# Substitutions in a minibinder against a Xanthomonas mobilization protein

The target is a putative plasmid mobilization protein from Xanthomonas, or possibly one domain of it.

Target sequence: MATERLESLKAKKAQLAAQISKLEARESDKARKERTKALILFGTALEKQIKKGDQDGRLRSLILGNLTEKDGQKALSYIESIEHSNVADS

Its binding site is mostly helical, a hydrophobic surface bordered by charged and polar side chains. The binder has 73 residues and meets it with three helices.

Starting binder: SEEEQRELDERILSSLIAGGFNAVLNGVENGTYDGKVTDKDLKSVTKFVREKVKLASPETKQFALDIVASLLQ

Folding the sequences together gives this model.
């Protein structure tokens, strides 16, 4: 019957849509995790440069220049703690 | 124009550097990267940074890549 065939096609369409949605979610999660990992690694590189001595204060200026005042204070406190720890090791 | 390129360079650098530093701050709170940088990790971050600075001037690209290179030191 045409009605039964239509409902069967609708069911297959719904199944495919659900599968596509799951695959899209998986790809989005993978991309987000990869971006986060890359950002953390880049931040680790920034941390190493700060520990070695931030030449001319350029890294500090770039970090603070695009952050809100609240986020800037958090970043500044962390930078100072890193530099203080390095002096103790010397 | 040169003005537009300079503004783009500043926006790219600021976004990249602030994003990286914020990721470390949040990652420290959530127990993240504390290990050694593998060759795979170095290639991944290099590729990520190259894509982020793709439209930047050569000087800005080199500045960002020099930061990545510090992971070898």
């Amino acid at each position: 019957m045409a009605t039964e065939r239509l409902e069967s096609l609708k069911a297959k369409k719904a199944q495919l849509a659900a599968q596509i949605s799951k695959l899209e979610a998986r790809e989005s999660d993978k991309a987000r995790k990869e971006r986060t990992k890359a950002l953390i690694l880049f931040g680790t590189a920034l941390e190493k440069q700060i520990k070695k001595g931030d030449q001319d204060g350029r890294l500090r200026s770039l970090i603070l220049g695009n952050l809100t005042e609240k986020d800037g204070q958090k970043a500044l406190s962390y930078i100072e703690s890193i530099e203080h720890s390095n002096v103790a090791d010397s | 124009s040169e003005e537009e390129q300079r503004e783009l360079d500043e926006r790219i650098l600021s976004s990249l550097i602030a994003g990286g530093f914020n990721a470390v701050l949040n990652g420290v709170e959530n127990g993240t990267y504390d290990g050694k940088v593998t060759d795979k990790d170095l290639k991944s971050v290099t590729k990520f940074v190259r894509e982020k600075v793709k439209l930047a001037s050569p000087e800005t690209k080199q500045f960002a890549l020099d930061i990545v290179a510090s992971l070898l030191q």

The hydrophobic surface includes the target's Leu39, Ile40, Phe42, Leu46, Leu62, Ile63 and Tyr78, with Asn66 and Leu67 in an adjoining loop. All structures here are model-generated, and the effects on binding are predicted from them, not measured. Each variant is made from the current lead, the best design so far, and compared with it. Substitutions are always in the binder.

## 1. F48V

What happens when F48V puts a smaller side chain in helix 2?

Prediction: The variant ranks worse, and the starting design remains the current lead. The binder's Phe48 lies against the target's Arg35, Ala38 and Leu39, whereas the valine variant cannot be placed reliably. Valine may cover too little of that patch in this sequence.

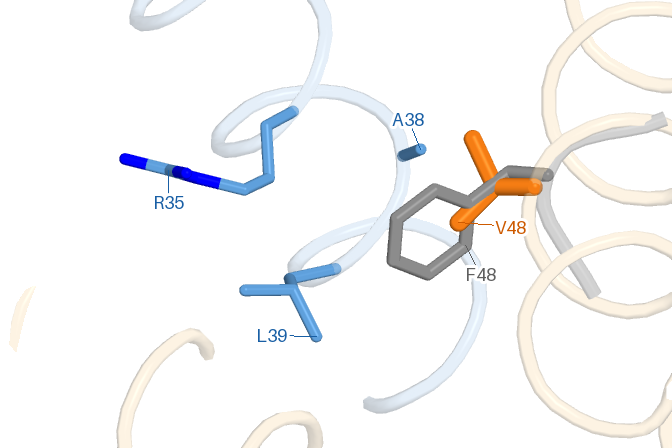
F48V, overlaid on the earlier design's pose, with the old side chain gray, the new one orange and target Arg35, Ala38 and Leu39 blue. Each close-up shows one of several predicted models, with close polar atoms joined by dashes; only those that persist from model to model count as bonds in the text.

## 2. I67Y

How does helix 3 respond to I67Y?

Prediction: This is expected to be a weaker binder, so it is set aside. The original isoleucine sits among the target's Phe42, Ala45 and Leu46. No dependable pose emerges with tyrosine, whose long ring and hydroxyl may fit this nonpolar spot poorly.

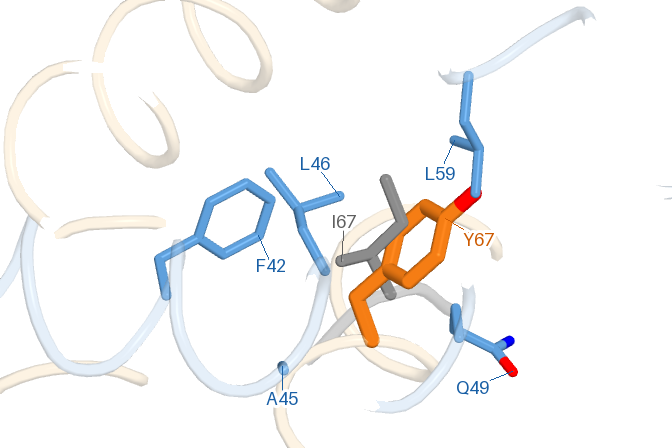
I67Y with target Phe42, Ala45 and Leu46.

## 3. V24Y

What does V24Y do in helix 1?

Prediction: It ranks about the same and is not kept. Valine touches the target's Ile40 and Gly43. Tyrosine leaves Ile40, keeps Gly43, reaches Thr44 and hydrogen-bonds to Glu47. Other contacts form along helix 1, while the binder's Ser70 loses a hydrogen bond, so gains and losses may cancel.

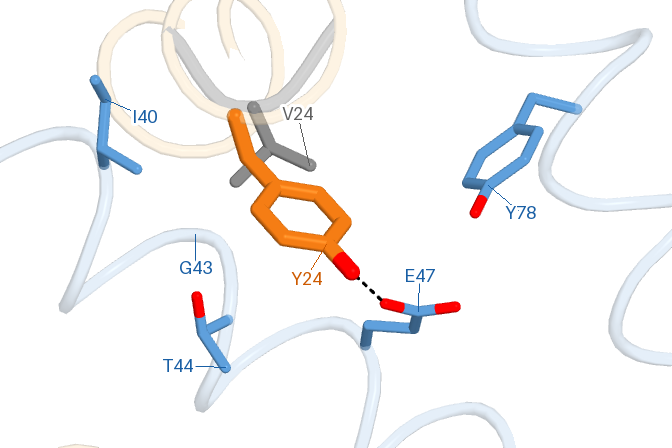
V24Y with target Ile40, Gly43, Thr44 and Glu47.

## 4. D41F and S70V

What follows when D41F in helix 2 and S70V in helix 3 make two polar positions hydrophobic?

Prediction: The variant is far less likely to bind, by the model, and is dropped. The binder's Asp41 forms a salt bridge with target Lys37, and its Ser70 hydrogen-bonds to the backbone of target Ala45. Neither new side chain can make such bonds, but the variant's pose is uncertain and the blame cannot be divided.

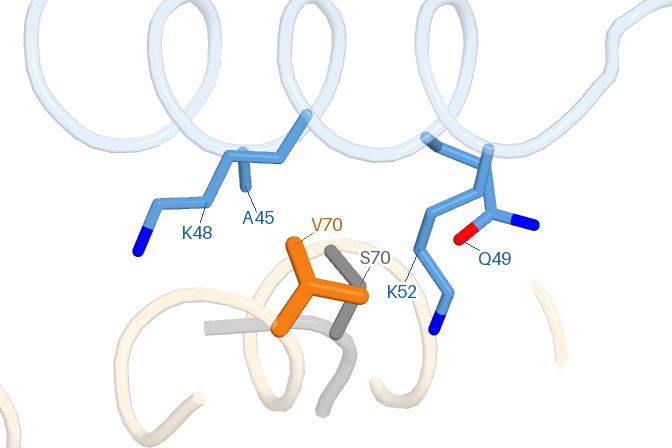
S70V with target Ala45, Lys48, Gln49 and Lys52.

## 5. A23D

What is the effect of adding a charge to helix 1 with A23D?

Prediction: It is predicted to destabilize the complex, so alanine stays. Its methyl group rests on the target's Leu39 and Ile40. Aspartate yields no trustworthy arrangement, plausibly because a carboxylate pays to shed water against hydrophobic side chains.

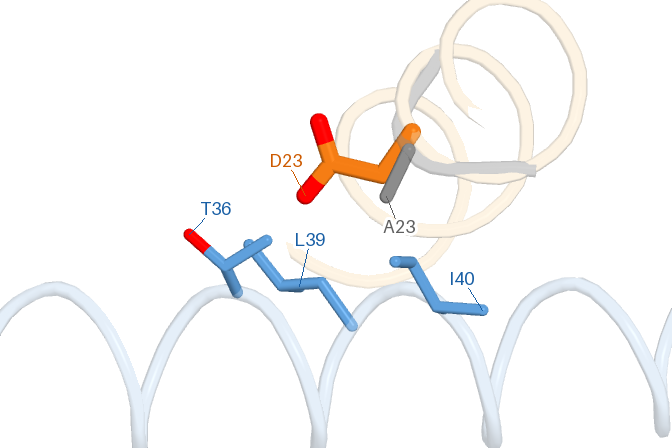
A23D with target Thr36, Leu39 and Ile40.

## 6. L25F and E29D

How do L25F and E29D, a turn apart in helix 1, fare together?

Prediction: The pair is predicted to be tolerated, without displacing the current lead. The binder's Leu25 contacts target Ala75 and Tyr78, and its Glu29 forms a salt bridge with target Lys74. Neither replacement holds a lasting contact, which suggests these interactions contribute little.

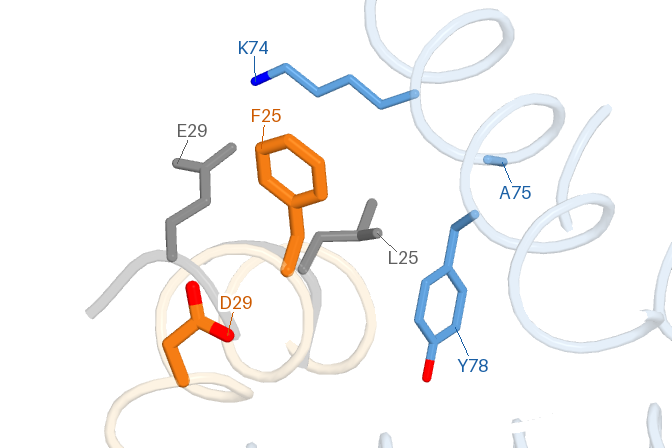
L25F and E29D with target Lys74, Ala75 and Tyr78.

## 7. E29Q

What if E29Q alone removes that charge from helix 1?

Prediction: The ranking is essentially unchanged, and glutamate stays. Glutamine gives up the salt bridge to target Lys74 and finds no regular partner. The bridge seems dispensable, as ion pairs exposed to water often are.

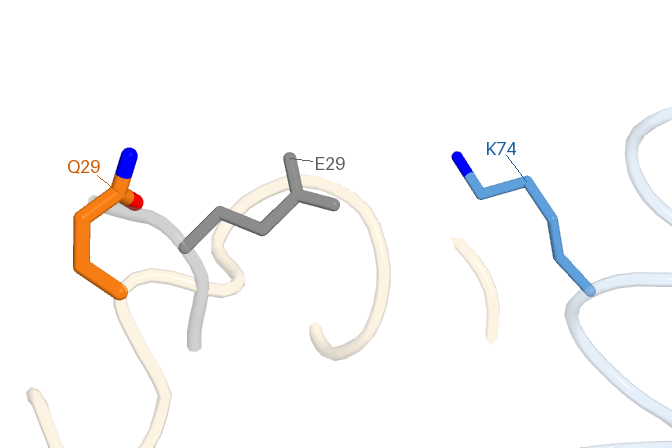
E29Q with target Lys74.

## 8. D41I and L71M

What comes of pairing D41I in helix 2 with L71M in helix 3?

Prediction: The pair is predicted to be severely damaging and is discarded. In the current lead, Asp41 meets target Lys37 and Leu41, while Leu71 lies on target Thr44 and Ala45. The variant has no reliable pose. Both variants lacking Asp41 rank far worse, hinting that its salt bridge matters, though each carries a second substitution.

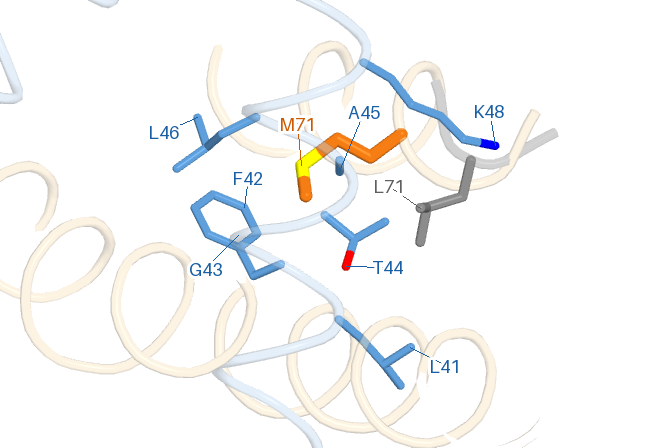
L71M, overlaid on the earlier design's pose, with target Leu41, Thr44, Ala45 and Lys48.

## 9. F21I and V49F

Suppose F21I removes a ring from helix 1 while V49F adds one to helix 2. What results?

Prediction: The variant ranks worse, and neither substitution is kept. The binder's Phe21 spans target Ile63, Ala75, Tyr78 and Ile79, and its Val49 abuts target Phe42. Isoleucine might leave a gap, or the new ring might crowd its neighbours. The modelled complex is too uncertain to tell.

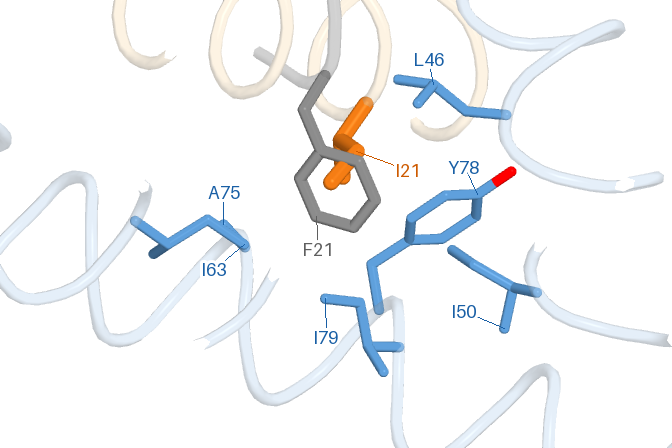
F21I with target Ile63, Ala75, Tyr78 and Ile79.

## 10. N30S and F48L

How does the design fare with N30S in helix 1 and F48L in helix 2?

Prediction: It is expected to bind about as well, so the current lead stands. Binder position 30 has no persistent target contact with either residue. Leucine at 48 keeps the contacts with target Arg35, Ala38 and Leu39, suggesting that this patch does not require an aromatic ring.

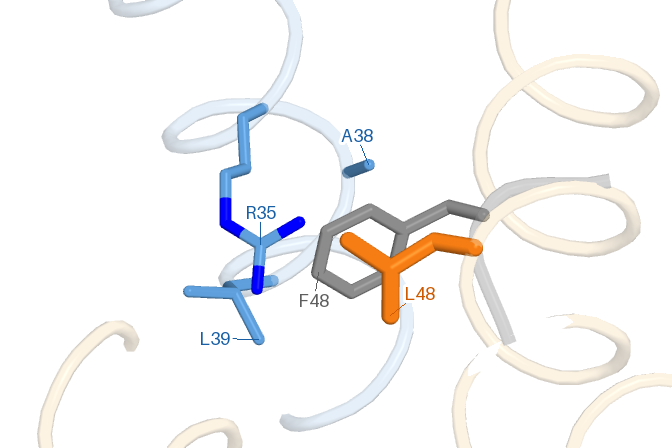
F48L with target Arg35, Ala38 and Leu39.

## 11. S14Q and F48V

What happens when F48V returns alongside S14Q in helix 1?

Prediction: The variant ranks level with the current lead and is not adopted. Binder residue 14 shifts from target Asn66 to Gly65, and valine at 48 touches only target Ala38. Since F48V alone ranks worse, glutamine appears to compensate, although the contacts do not show how.

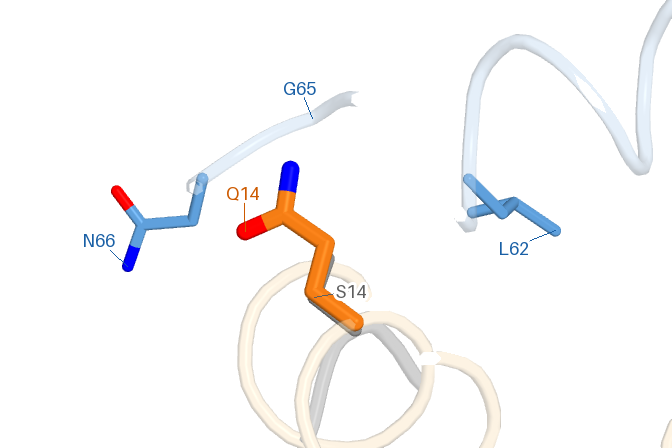
S14Q with target Leu62, Gly65 and Asn66.

## 12. N26V and Y33F

What is the effect of removing polar groups with N26V in helix 1 and Y33F in the following loop?

Prediction: The pair is predicted to be neutral and is not carried forward. Binder residue 26 loses a glancing contact with target Lys74. At 33, tyrosine touches target Leu41, while phenylalanine also reaches Ile40 and Thr44. The wider contact brings no evident net benefit.

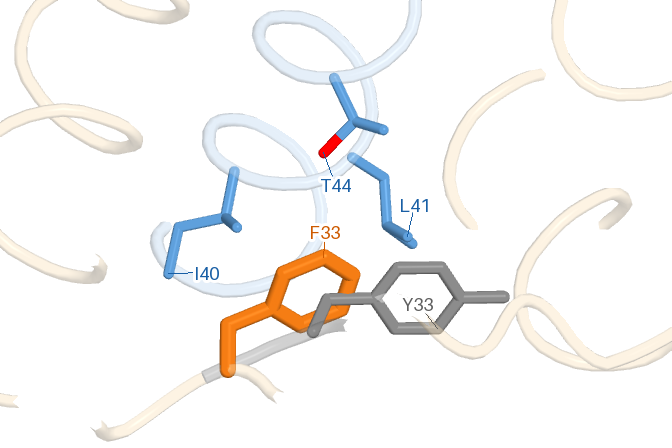
Y33F with target Ile40, Leu41 and Thr44.

## 13. V28L

What does the longer side chain of V28L do in helix 1?

Prediction: The variant is about as likely to bind, by the model, and valine stays. Either residue only grazes target Tyr78, so the position appears peripheral. A new contact between binder Leu71 and target Leu41 makes no apparent difference.

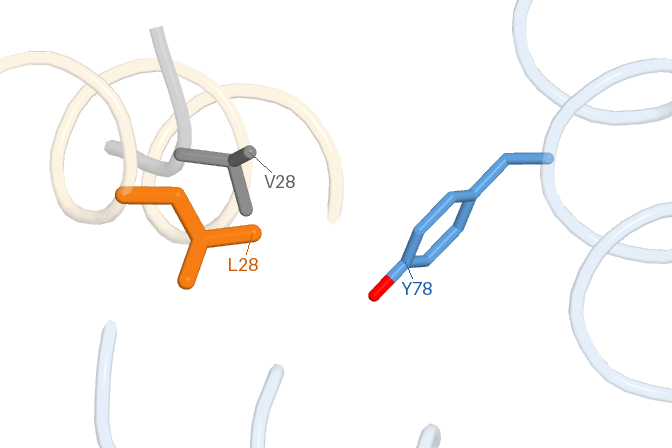
V28L with target Tyr78.

## 14. V24N

How does a small polar substitution, V24N, fare in helix 1?

Prediction: It is predicted to be tolerated, leaving the current lead in place. Asparagine keeps the contact with target Gly43, loses Ile40 and hydrogen-bonds to Glu47. This looks like an even trade of hydrophobic contact for a polar bond.

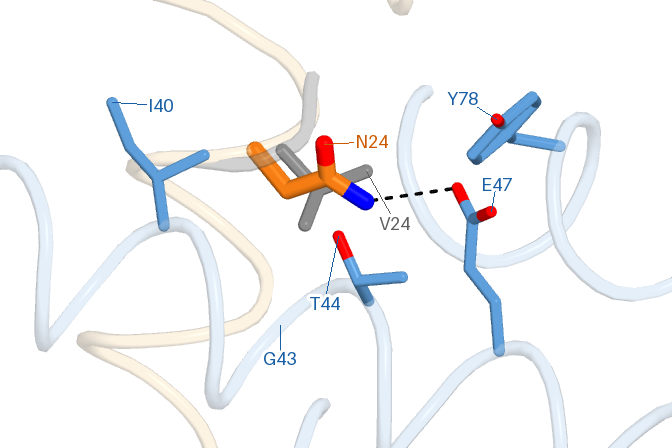
V24N with target Ile40, Gly43 and Glu47.

## 15. V24F

What about V24F at the same position?

Prediction: This is expected to be a stronger binder, and it becomes the current lead. Phenylalanine leaves target Ile40 and lies across Gly43, Thr44, Glu47 and Tyr78. The binder's Ala18, Phe21 and Asn22 also gain contacts with target Ile50 (from Phe21), Ile63 (from Ala18) and Leu67 (from Asn22).

The target's glycine probably leaves room for a ring, but size cannot be the whole explanation, because tyrosine brings no gain. Phenylalanine may benefit from reaching target Tyr78 with no hydroxyl to accommodate.

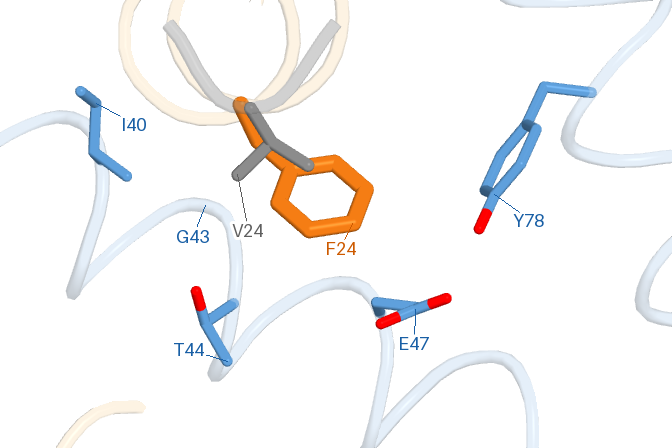
V24F with target Gly43, Thr44, Glu47 and Tyr78.

## 16. F21M and D66L

With Phe24 in the binder, what do F21M in helix 1 and D66L in helix 3 do?

Prediction: The variant ranks far worse and is dropped. The binder's Phe21 now contacts target Leu46, Ile50, Ile63, Ala75, Tyr78 and Ile79, of which methionine retains only Leu46 and Ile63. Binder Asn22 also loses target Leu67. Binder residue 66 merely brushes target Gln49 in either form, so the missing ring is the likelier cause, though it is not tested alone.

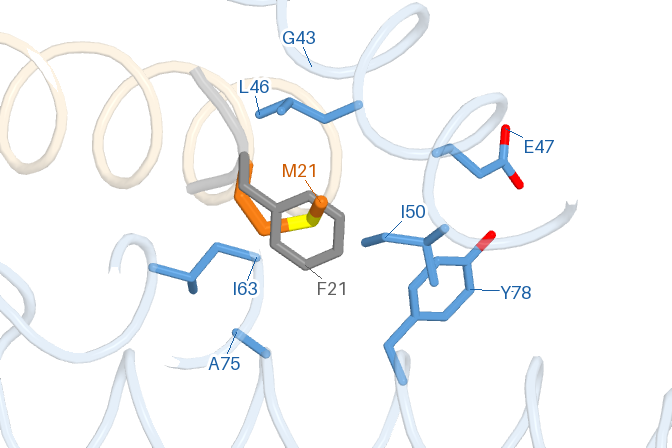
F21M with target Leu46, Ile50, Ile63, Ala75 and Tyr78.

## 17. A18S and G27A

What follows from two small substitutions in helix 1, A18S and G27A?

Prediction: Together they are predicted to stabilize the complex, and both enter the current lead. Serine keeps alanine's contacts with target Ile63, Asn66 and Leu67. Alanine at 27 reaches target Ile40, where glycine has no regular contact, and may also steady the helix.

Elsewhere, the binder's Ser14 and Tyr33 gain hydrogen bonds to target Asn66 and Thr44 respectively, and its Leu71 reaches target Lys48. Binder Leu25 and Tyr33 lose touch with target Lys74 and Leu41 respectively. Neither substitution can be credited alone.

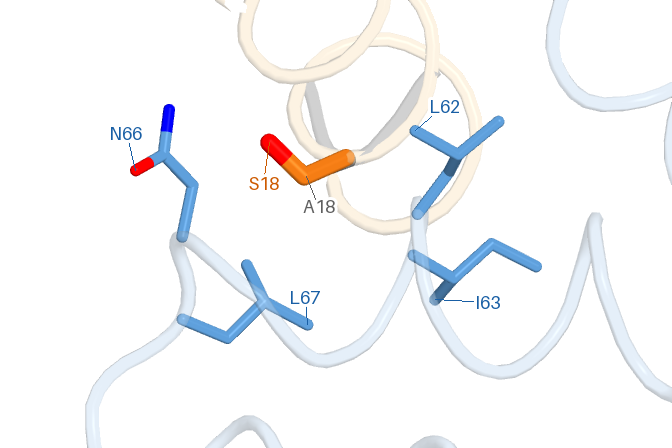
A18S with target Leu62, Ile63, Asn66 and Leu67.

## 18. I17F and K52Q

How do I17F in helix 1 and K52Q in helix 2 affect the design?

Prediction: The pair is predicted to be advantageous and joins the current lead. Phenylalanine keeps isoleucine's contacts with target Phe42, Leu46, Leu62 and Ile63 and adds Leu59. Glutamine removes a positive charge near target Arg35, which it only skims. Fuller packing, reduced repulsion or both could be responsible.

The binder's Leu13 now meets target Leu62, and its Ser14 switches to hydrogen bonds with the backbone of target Leu62 and Asn66. Binder Ser18 stops packing against target Ile63, as does binder Phe63 against target Leu59.

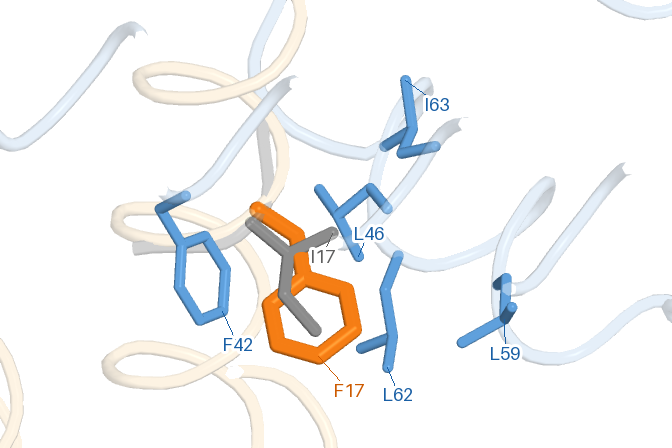
I17F with target Phe42, Leu46, Leu59, Leu62 and Ile63.

## What the target wants from a binder

The best design is variant 18, which carries I17F, A18S, V24F, G27A and K52Q. It ranks far better than the start, and its interface is predicted with confidence.

Final binder: SEEEQRELDERILSSLFSGGFNAFLNAVENGTYDGKVTDKDLKSVTKFVREQVKLASPETKQFALDIVASLLQ

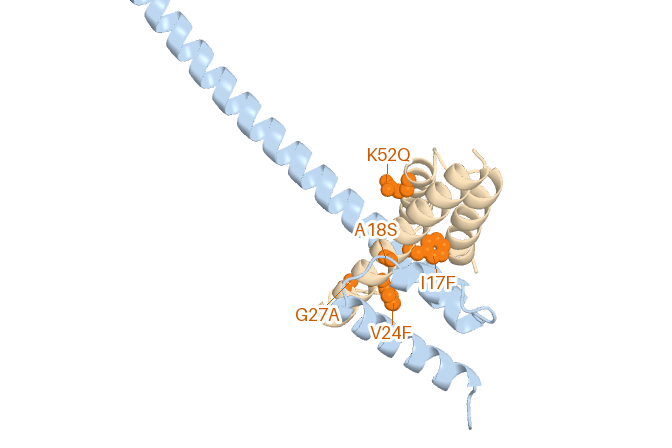
The final complex, with the target pale blue, the binder pale orange and side chains that differ from the start as orange spheres.

The predictions favor a hydrophobic face on binder helix 1, with phenylalanines at 17, 21 and 24 covering the target from Phe42 and Leu59 across to Tyr78. Position 24 has the clearest evidence, since phenylalanine helps on its own while tyrosine and asparagine do not. Small residues surround these rings. Alanines at 23 and 27 lie against target Ile40, and serines at 14 and 18 hydrogen-bond to the target backbone at Leu62 and Asn66 in the final model.

On the other binder helices, the predictions favor keeping Ile67 and Val49 against target Phe42, phenylalanine or leucine at 48, and Asp41 opposite target Lys37. They also support keeping binder Ser70 and Leu71 beside target Ala45 and placing a neutral residue at 52. Apart from positions 48 and 67, these preferences rest on paired substitutions.

The predictions argue against aspartate at binder position 23, tyrosine at 67 and valine at 48 on its own, and probably against removing the ring at 21 or making 41 hydrophobic. Binder positions 25, 26, 28, 29, 30 and 33 tolerate the substitutions tried but show no predicted gain from them.